# Substitutions in a minibinder against nucleoside diphosphate kinase

The target is nucleoside diphosphate kinase from the Terrabacteria group.

Target sequence: MADKQRSLVLIKPDAVRREIAGTIISVYEDNGLKIVAMKMMKLDREFAEEHYAEHKGKSFFENLIRTITSSELIAMVLEGEDAIERIRALNGKSDPAKAAEGTIRNRFALNGTENSVHASDCPVSAEREIAHWFPELK

Starting binder sequence: QNEYVREHNRLLADDEEGRRLRREMLRQYRWYTRRYRRARRAGDEDDADEAREGFERYAEINIARARAAAARR

Here is the predicted structure of the unmutated complex.
């Protein structure tokens, strides 16, 4: 409880279709992040728009919605000490051209929108995203 | 950044919703401030920019939430 954080992590449709989900999960577990919830689902548009609400009106928003709803994704809650920043570091920068060597996005991302993974960017967002994606978890 | 905190809190009543929104805003504000400072100390300009952009995005959201709460009164 005291030092542990949770983050909402997605393995996006582009990664699931390319059959690299297991490789991505292994990166998190090898780095001490515990899976506390996991499910595969395909989003409808309304659900995706709620998740990406902070990007509404941006030029890339429609492409973001199209790609995240295109096929099945894997949603997870990962738990660990300093999990939000550790997962962000493992994922790499959102722009794969800037993602450090060895990060998930450097290794696997196709472009800025089809960039393999999502992770919550701060604790308040993590709490909201976990509630949105895993209401059963409480 | 102090001006943002004061503007946000000015919109809120001292009730359960107002106290909750104040706590959430302060947690986000502190988190992005800490991230920004750390990035600056490390000379990581890209991460400092990301922290600043995250702060600005959530500041807009938090002000909108505070205004909506005030309007419901």
């Amino acid at each position: 409880m005291a030092d542990k954080q949770r983050s909402l992590v997605l393995i996006k449709p582009d990664a699931v279709r390319r059959e690299i989900a297991g490789t991505i999960i292994s990166v998190y577990e090898d780095n001490g992040l515990k899976i506390v919830a996991m499910k595969m689902m395909k989003l409808d548009r309304e659900f995706a728009e709620e998740h990406y609400a902070e990007h509404k009106g941006k030029s890339f928003f429609e492409n973001l919605i199209r790609t995240i709803t295109s096929s099945e994704l894997i949603a997870m809650v990962l738990e660990g000490e300093d999990a939000i920043e550790r997962i962000r570091a493992l994922n790499g920068k959102s722009d794969p051209a800037k993602a450090a060597e060895g990060t998930i996005r450097n290794r696997f991302a196709l472009n800025g929108t089809e960039n393999s993974v999502h992770a919550s960017d701060c604790p308040v967002s993590a709490e909201r995203e976990i509630a949105h994606w895993f209401p059963e978890l409480k | 950044q102090n001006e943002y905190v004061r503007e946000h809190n000015r919109l809120l009543a001292d009730d359960e919703e107002g106290r909750r929104l104040r706590r959430e805003m302060l947690r986000q504000y502190r988190w992005y401030t800490r991230r920004y400072r750390r990035a600056r100390r490390a000379g990581d300009e890209d991460d400092a920019d990301e922290a600043r952009e995250g702060f600005e995005r959530y500041a807009e959201i938090n002000i909108a939430r505070a205004r909506a709460a005030a309007a419901r009164r």

Every structure and every effect on binding described here comes from a computational prediction of the complex, and nothing has been measured.

## R35->G

The R35->G variant, altered in helix 2 of the binder, ranks lower than the starting design. Neither can be placed reliably on the target, so there are no contacts to compare. Glycine tends to destabilize a helix, which may account for the drop. The starting design remains the current lead.

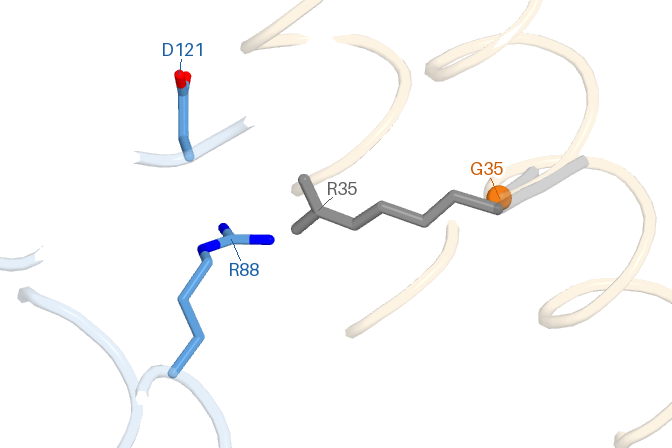
R35->G beside target R88 and D121, with the old side chain in gray, the new one in orange and the target's residues in blue. These views use one predicted model apiece and draw its polar contacts as dashes; a bond that most other predictions lack is treated as absent in the text.

## E24->D

With E24->D, also in helix 2, predicted affinity increases sharply. The binder now settles into a defined position, with its D24 resting against target V124. The aspartate also lies near the negative charge of target E127, hardly a favorable neighbor. Since the substitution keeps the charge and removes just one methylene, the gain probably reflects a better fit for the shorter side chain. This variant becomes the current lead.

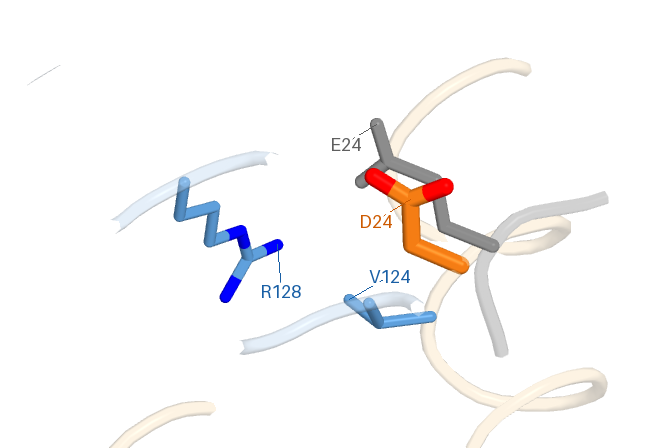
E24->D, shown with target V124 and R128.

## I61->F

Introducing I61->F in helix 3 gives a design that is expected to be a much stronger binder. Isoleucine and phenylalanine both lie against target A53 and E54, so the partners stay the same. A flat aromatic ring may cover the alanine methyl and the aliphatic part of the glutamate more fully than a branched side chain can. F61 is carried forward together with D24.

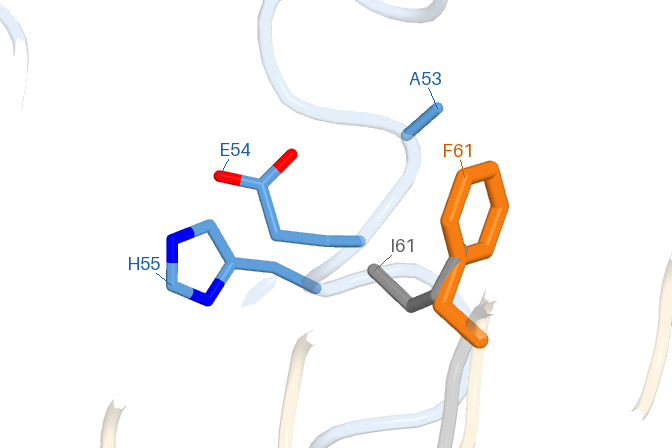
I61->F next to target A53, E54 and H55.

## D24->F

The D24->F variant ranks far lower than the current lead. Where the aspartate sat against target V124, the phenylalanine leaves the binder with no dependable placement at all. A valine might seem a natural partner for a hydrophobic ring, but the likely reading is that this spot has no room for one. D24 stays.

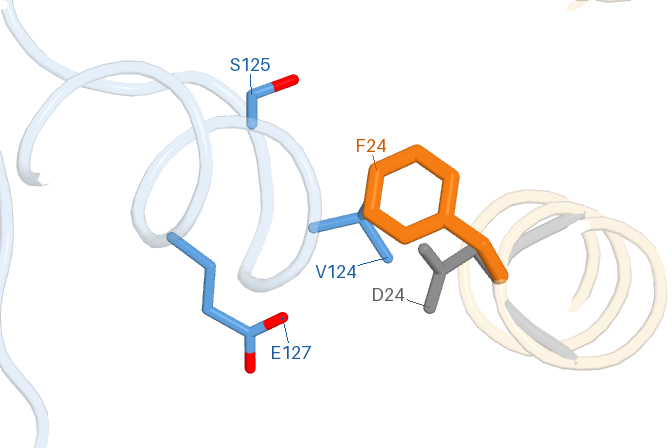
D24->F, with the variant laid onto the earlier design's pose beside target V124, S125 and E127.

## Q28->M

Predicted affinity is essentially unchanged by Q28->M in helix 2. The glutamine contacts target V124, and the methionine reaches C122 as well. Meanwhile binder Y32 loses its own contact with C122, and binder Y58 loses its hydrogen bond to target E54. The new hydrophobic contact may simply offset those losses, and the substitution is not kept.

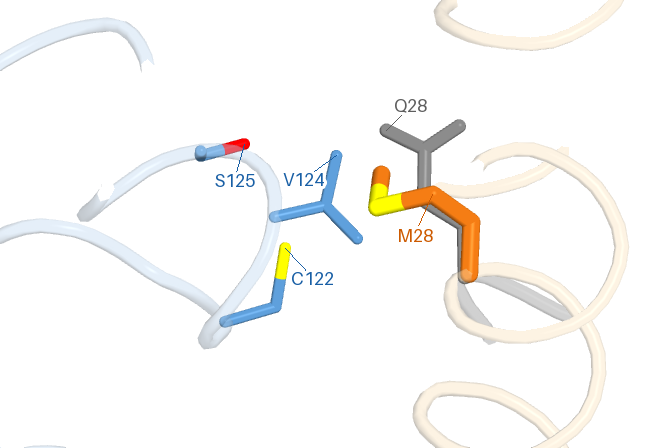
Q28->M alongside target C122, V124 and S125.

## L21->R

Predicted affinity decreases with L21->R, near the start of helix 2. Neither side chain makes a consistent contact with the target. Farther away, binder Y58 gives up its hydrogen bond to target E54 and picks up a contact with V124. The effect is presumably indirect, perhaps because a charged residue disturbs packing within the binder that the leucine supports. L21 is retained.

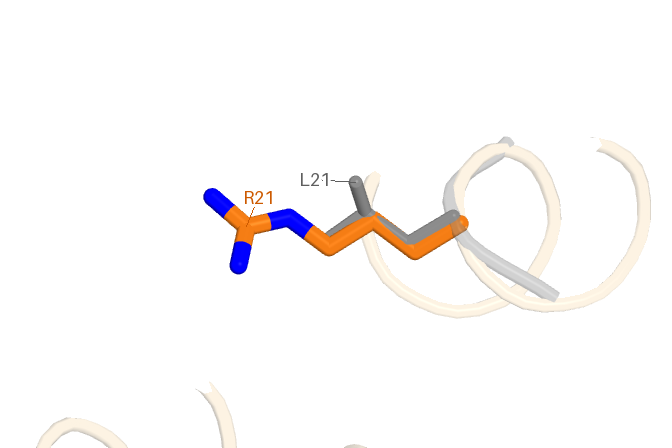
L21->R, with no target residue close enough to be drawn.

## W31->R

The W31->R variant is expected to be a far weaker binder. In the current lead, this helix 2 tryptophan nestles among target I84, E85, C122 and P123 and forms a hydrogen bond to the backbone of D121. With arginine, the prediction no longer finds a reliable binding mode. Arginine can donate hydrogen bonds, but it lacks the broad nonpolar face that this patch appears to need.

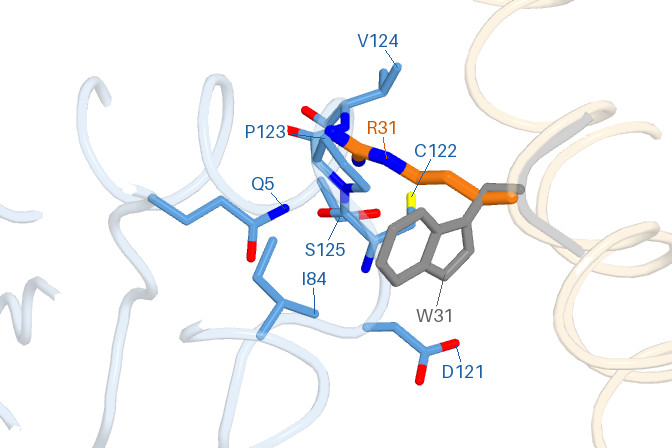
W31->R superimposed on the earlier design's pose, among target residues including I84, D121, C122 and P123.

## W31->Q

A neutral replacement, W31->Q, also ranks far lower. The binder's position again becomes uncertain, so nothing can be seen to replace the indole's contacts around target I84 and P123. Because glutamine is uncharged, arginine's positive charge is unlikely to be the whole explanation for the previous result. Loss of the ring is what the two variants share, and W31 stays.

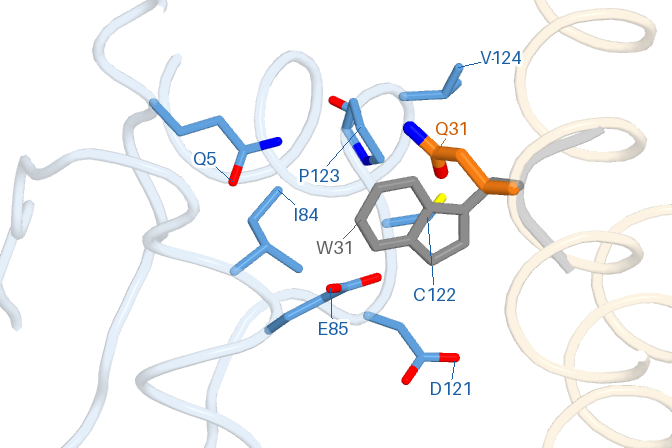
W31->Q laid onto the earlier design's pose, near target residues including I84, E85, D121 and P123.

## D24->A

Trimming the side chain with D24->A causes a large decrease in predicted affinity. Alanine only grazes target V124, which the aspartate contacts fully. Binder Q28 gains a contact with target C122, and binder Y58 gains one with V124 while losing its hydrogen bond to E54. Removing the negative charge near target E127 brings no net benefit, possibly because a methyl group is too small to fill the space. The current lead is unchanged.

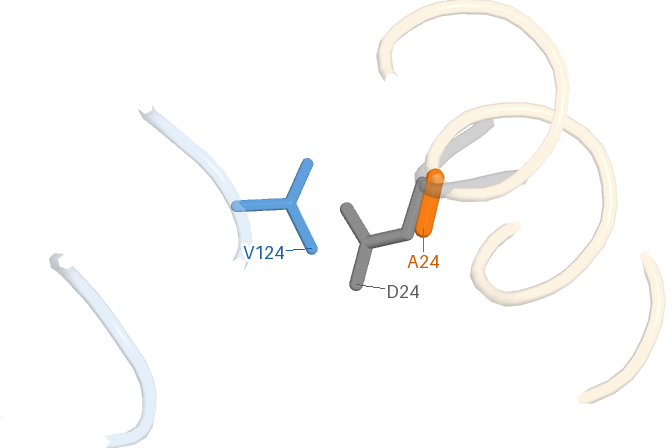
D24->A beside target V124.

## D24->E

Restoring the original residue with D24->E yields a variant that ranks far lower. The glutamate still touches target V124, but binder R27 no longer does, and binder Y58 loses its hydrogen bond to target E54. A new salt bridge between binder E60 and target K58 does not make up the difference. The extra methylene may change how helix 2 sits over the valine. Aspartate is kept.

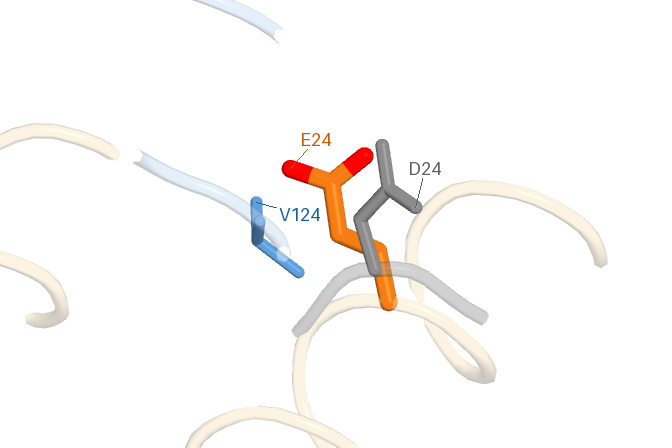
D24->E, drawn with target V124.

## Q28->T

The Q28->T variant is expected to be a stronger binder. Glutamine lies firmly against target V124, whereas the smaller threonine only brushes C122 and V124. Binder Y58 trades its hydrogen bond to target E54 for a contact with V124, but the same trade accompanies L21->R and D24->A, so it cannot by itself explain a gain. A compact side chain may let the surfaces meet more comfortably than the longer glutamine or methionine does, though the contacts do not establish this. T28 joins D24 and F61 in the current lead.

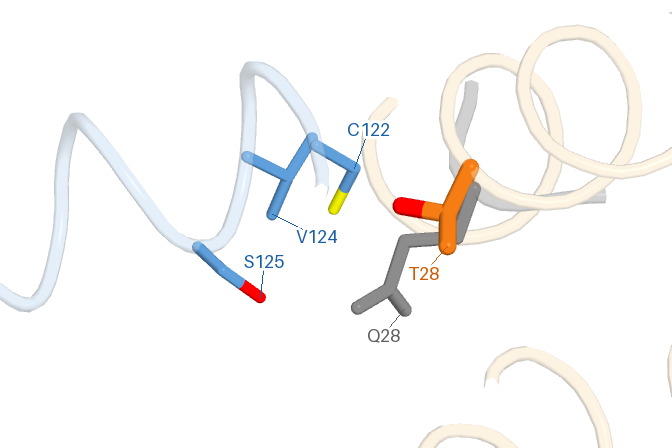
Q28->T next to target C122, V124 and S125.

## Y58->N

With Y58->N in helix 3, predicted affinity decreases. The tyrosine spans target E54 and V124, while asparagine makes only glancing contacts with D121, C122, S125 and R128. Binder R57 also loses its hydrogen bond to target H55, although binder F61 gains a contact with R128. The ring seems to bridge two separate stretches of the target in a way a short amide cannot, and Y58 is retained.

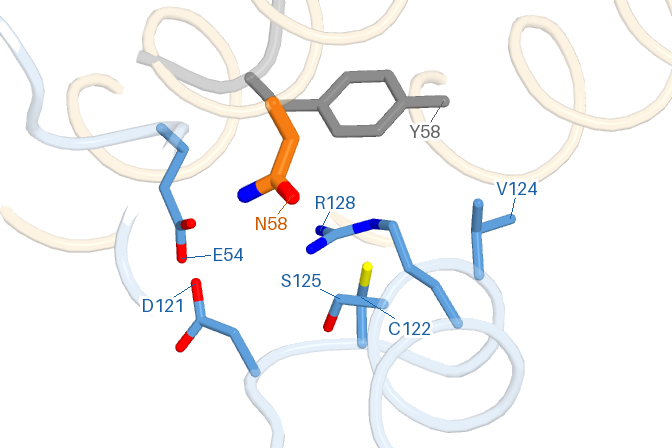
Y58->N among target E54, D121, C122, V124, S125 and R128.

## D47->N

Neutralizing an acid early in helix 3 with D47->N makes the design rank lower. The aspartate forms a salt bridge with target R88, whereas asparagine hydrogen bonds to target K93. New salt bridges link binder R35 to target E85 and binder E50 to target K93. However, binder W31 and Y32 lose their hydrogen bonds to target D121, and Y32 no longer rests against it. As the two side chains are nearly the same shape, the charge probably matters, perhaps by holding the binder in register over D121. D47 stays.

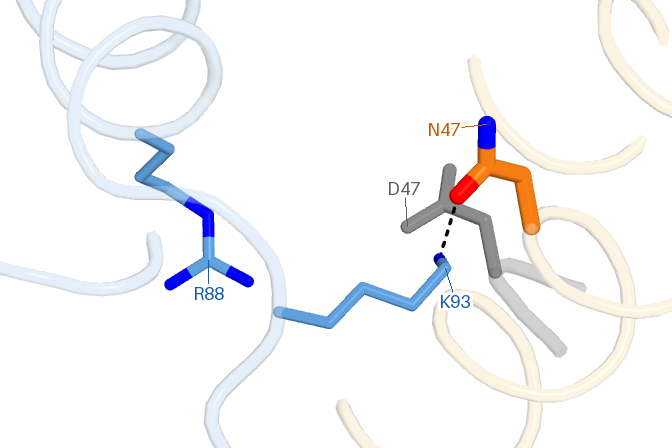
D47->N, shown with target R88 and K93.

## D46->L

The neighboring substitution, D46->L, ranks about level with the current lead. Leucine keeps the aspartate's contacts with target K93 and K98 but cannot form its salt bridge to K98. That ion pair may contribute little, or nonpolar contact with the lysines' aliphatic stems may compensate for it. The leucine is not carried forward.

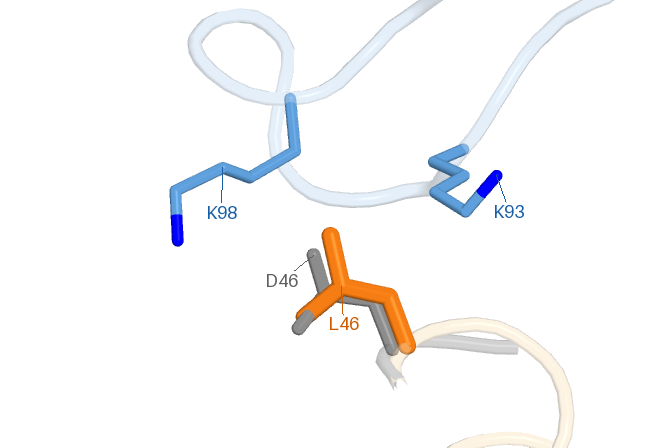
D46->L beside target K93 and K98.

## D24->E in the T28 background

Made again with T28 present, D24->E decreases predicted affinity, though less severely than before. Both acids touch target V124 and sit near the like charge of E127. Once more, binder R27 loses its contact with V124. That loss recurs in both backgrounds, which supports the idea that glutamate interferes with the seating of its neighbor one helical turn away. The current lead keeps D24.

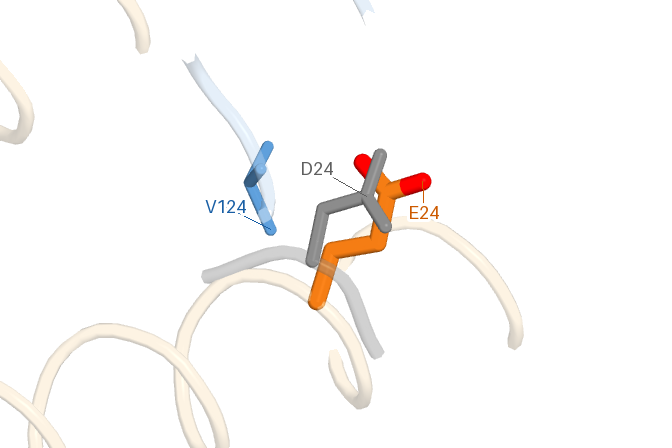
D24->E in the T28 background, next to target V124.

## W31->L

Predicted affinity falls steeply with W31->L. The binder can no longer be positioned with any certainty, just as with arginine and glutamine. Leucine is hydrophobic, but it is smaller than tryptophan and its side chain cannot hydrogen bond to the backbone of target D121. Nonpolar character alone therefore seems insufficient for the patch around target I84, C122 and P123, and the tryptophan remains.

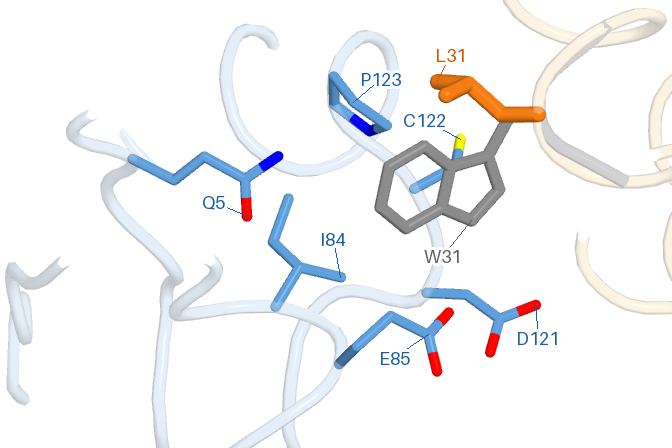
W31->L overlaid on the earlier design's pose, with target Q5, I84, E85, D121, C122 and P123.

## F61->I

The reversion F61->I is expected to give a weaker binder. Isoleucine still meets target A53 and E54, but binder R57 loses its hydrogen bond to target H55, and binder Y58 comes away from E54. This agrees with the earlier gain from phenylalanine and suggests that the ring also helps seat its helix 3 neighbors. F61 is kept.

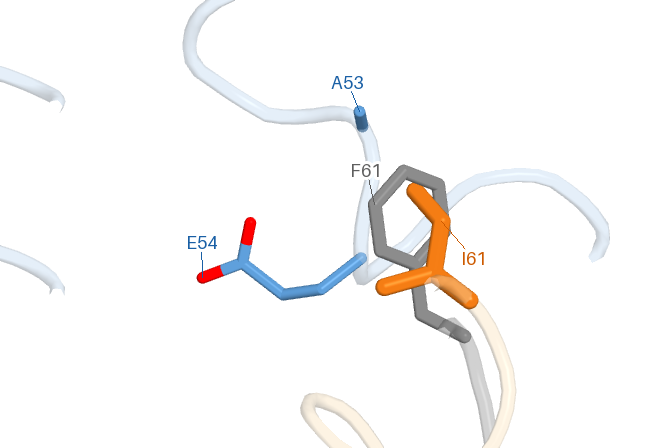
F61->I alongside target A53 and E54.

## E50->D

Shortening a helix 3 acid with E50->D makes no appreciable difference to predicted affinity. The glutamate only skims target K93 and S94, and the aspartate has no lasting contact with the target. Binder D46 also loses its contact with K93, at no evident cost. Position 50 looks peripheral, and the current lead keeps its glutamate.

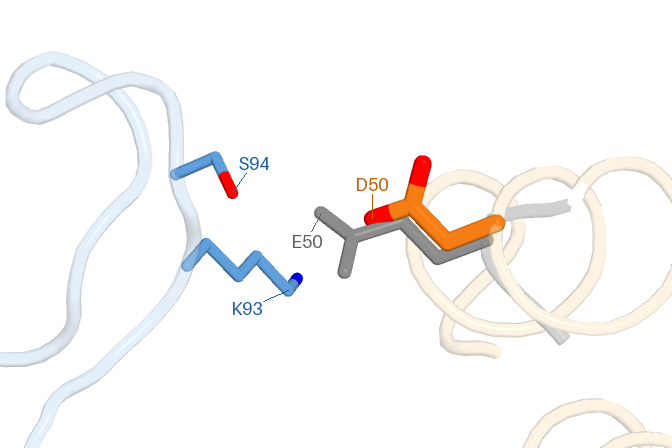
E50->D, drawn with target K93 and S94.

## D44->Y

The D44->Y variant, altered in the loop between helices 2 and 3, ranks lower. The aspartate's salt bridge to target K93 disappears, and tyrosine finds no stable partner. The rearrangement matches that of D47->N: binder R35 pairs with target E85 and binder E50 with target K93, while binder W31 and Y32 lose their hydrogen bonds to target D121 and Y32 lifts off it. The shared pattern suggests that both acids help maintain the same alignment of the binder. D44 is retained.

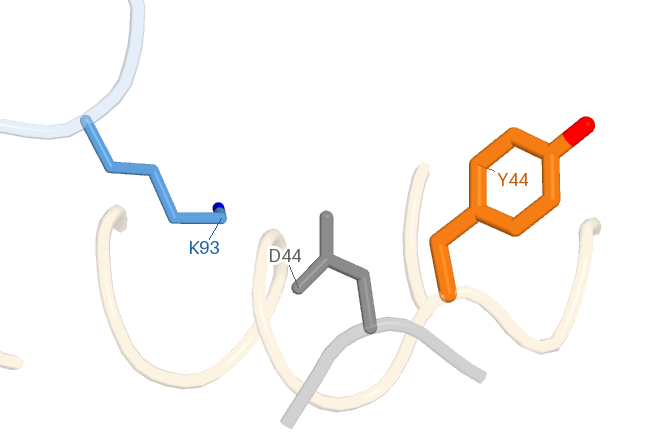
D44->Y beside target K93.

## The final design: E24->D + Q28->T + I61->F

The best design of the series carries E24->D + Q28->T + I61->F. It ranks far higher than the starting design, and its interface is predicted with confidence.

Final binder sequence: QNEYVREHNRLLADDEEGRRLRRDMLRTYRWYTRRYRRARRAGDEDDADEAREGFERYAEFNIARARAAAARR

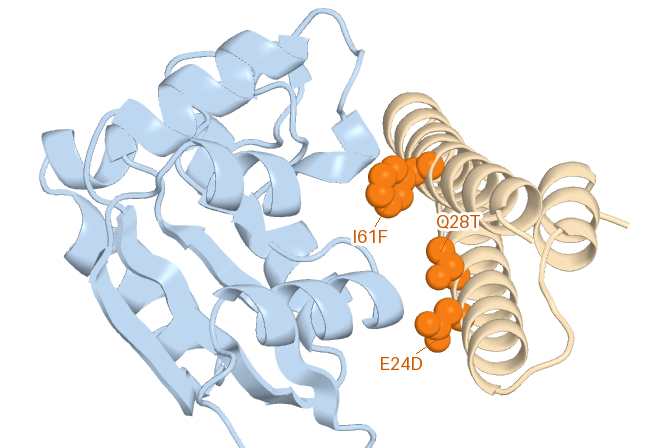
The whole final complex, with the target in pale blue, the binder in pale orange and the side chains that differ from the start as orange spheres.

## What this target wants from a binder

The predictions favor an interface built on aromatic side chains. Binder W31 covers target I84, E85, C122 and P123 and hydrogen bonds to the D121 backbone, with binder Y32 engaging D121 and C122 beside it. None of the charged, polar or aliphatic replacements tried can stand in for that tryptophan. On helix 3, tyrosine is preferred at position 58, between target E54 and V124, and phenylalanine at 61, over target A53 and E54.

Around target V124, size appears to count for more than hydrophobicity. Aspartate at binder position 24 outranks alanine, glutamate and phenylalanine despite the nearby target E127, and threonine at 28 outranks glutamine, while methionine offers no gain.

Among the charged contacts, the predictions favor acids at binder positions 44 and 47, facing target K93 and R88 respectively. Binder R27, R35 and R38 form salt bridges with target E127, D121 and E85, and binder R57 hydrogen bonds to target H55, although no variant isolates their contributions in this pose. Positions 46 and 50 tolerate the substitutions tried. The changes to avoid are removing the rings at 31, 58 or 61, resizing D24, neutralizing D44 or D47, and placing arginine at 21 or glycine at 35.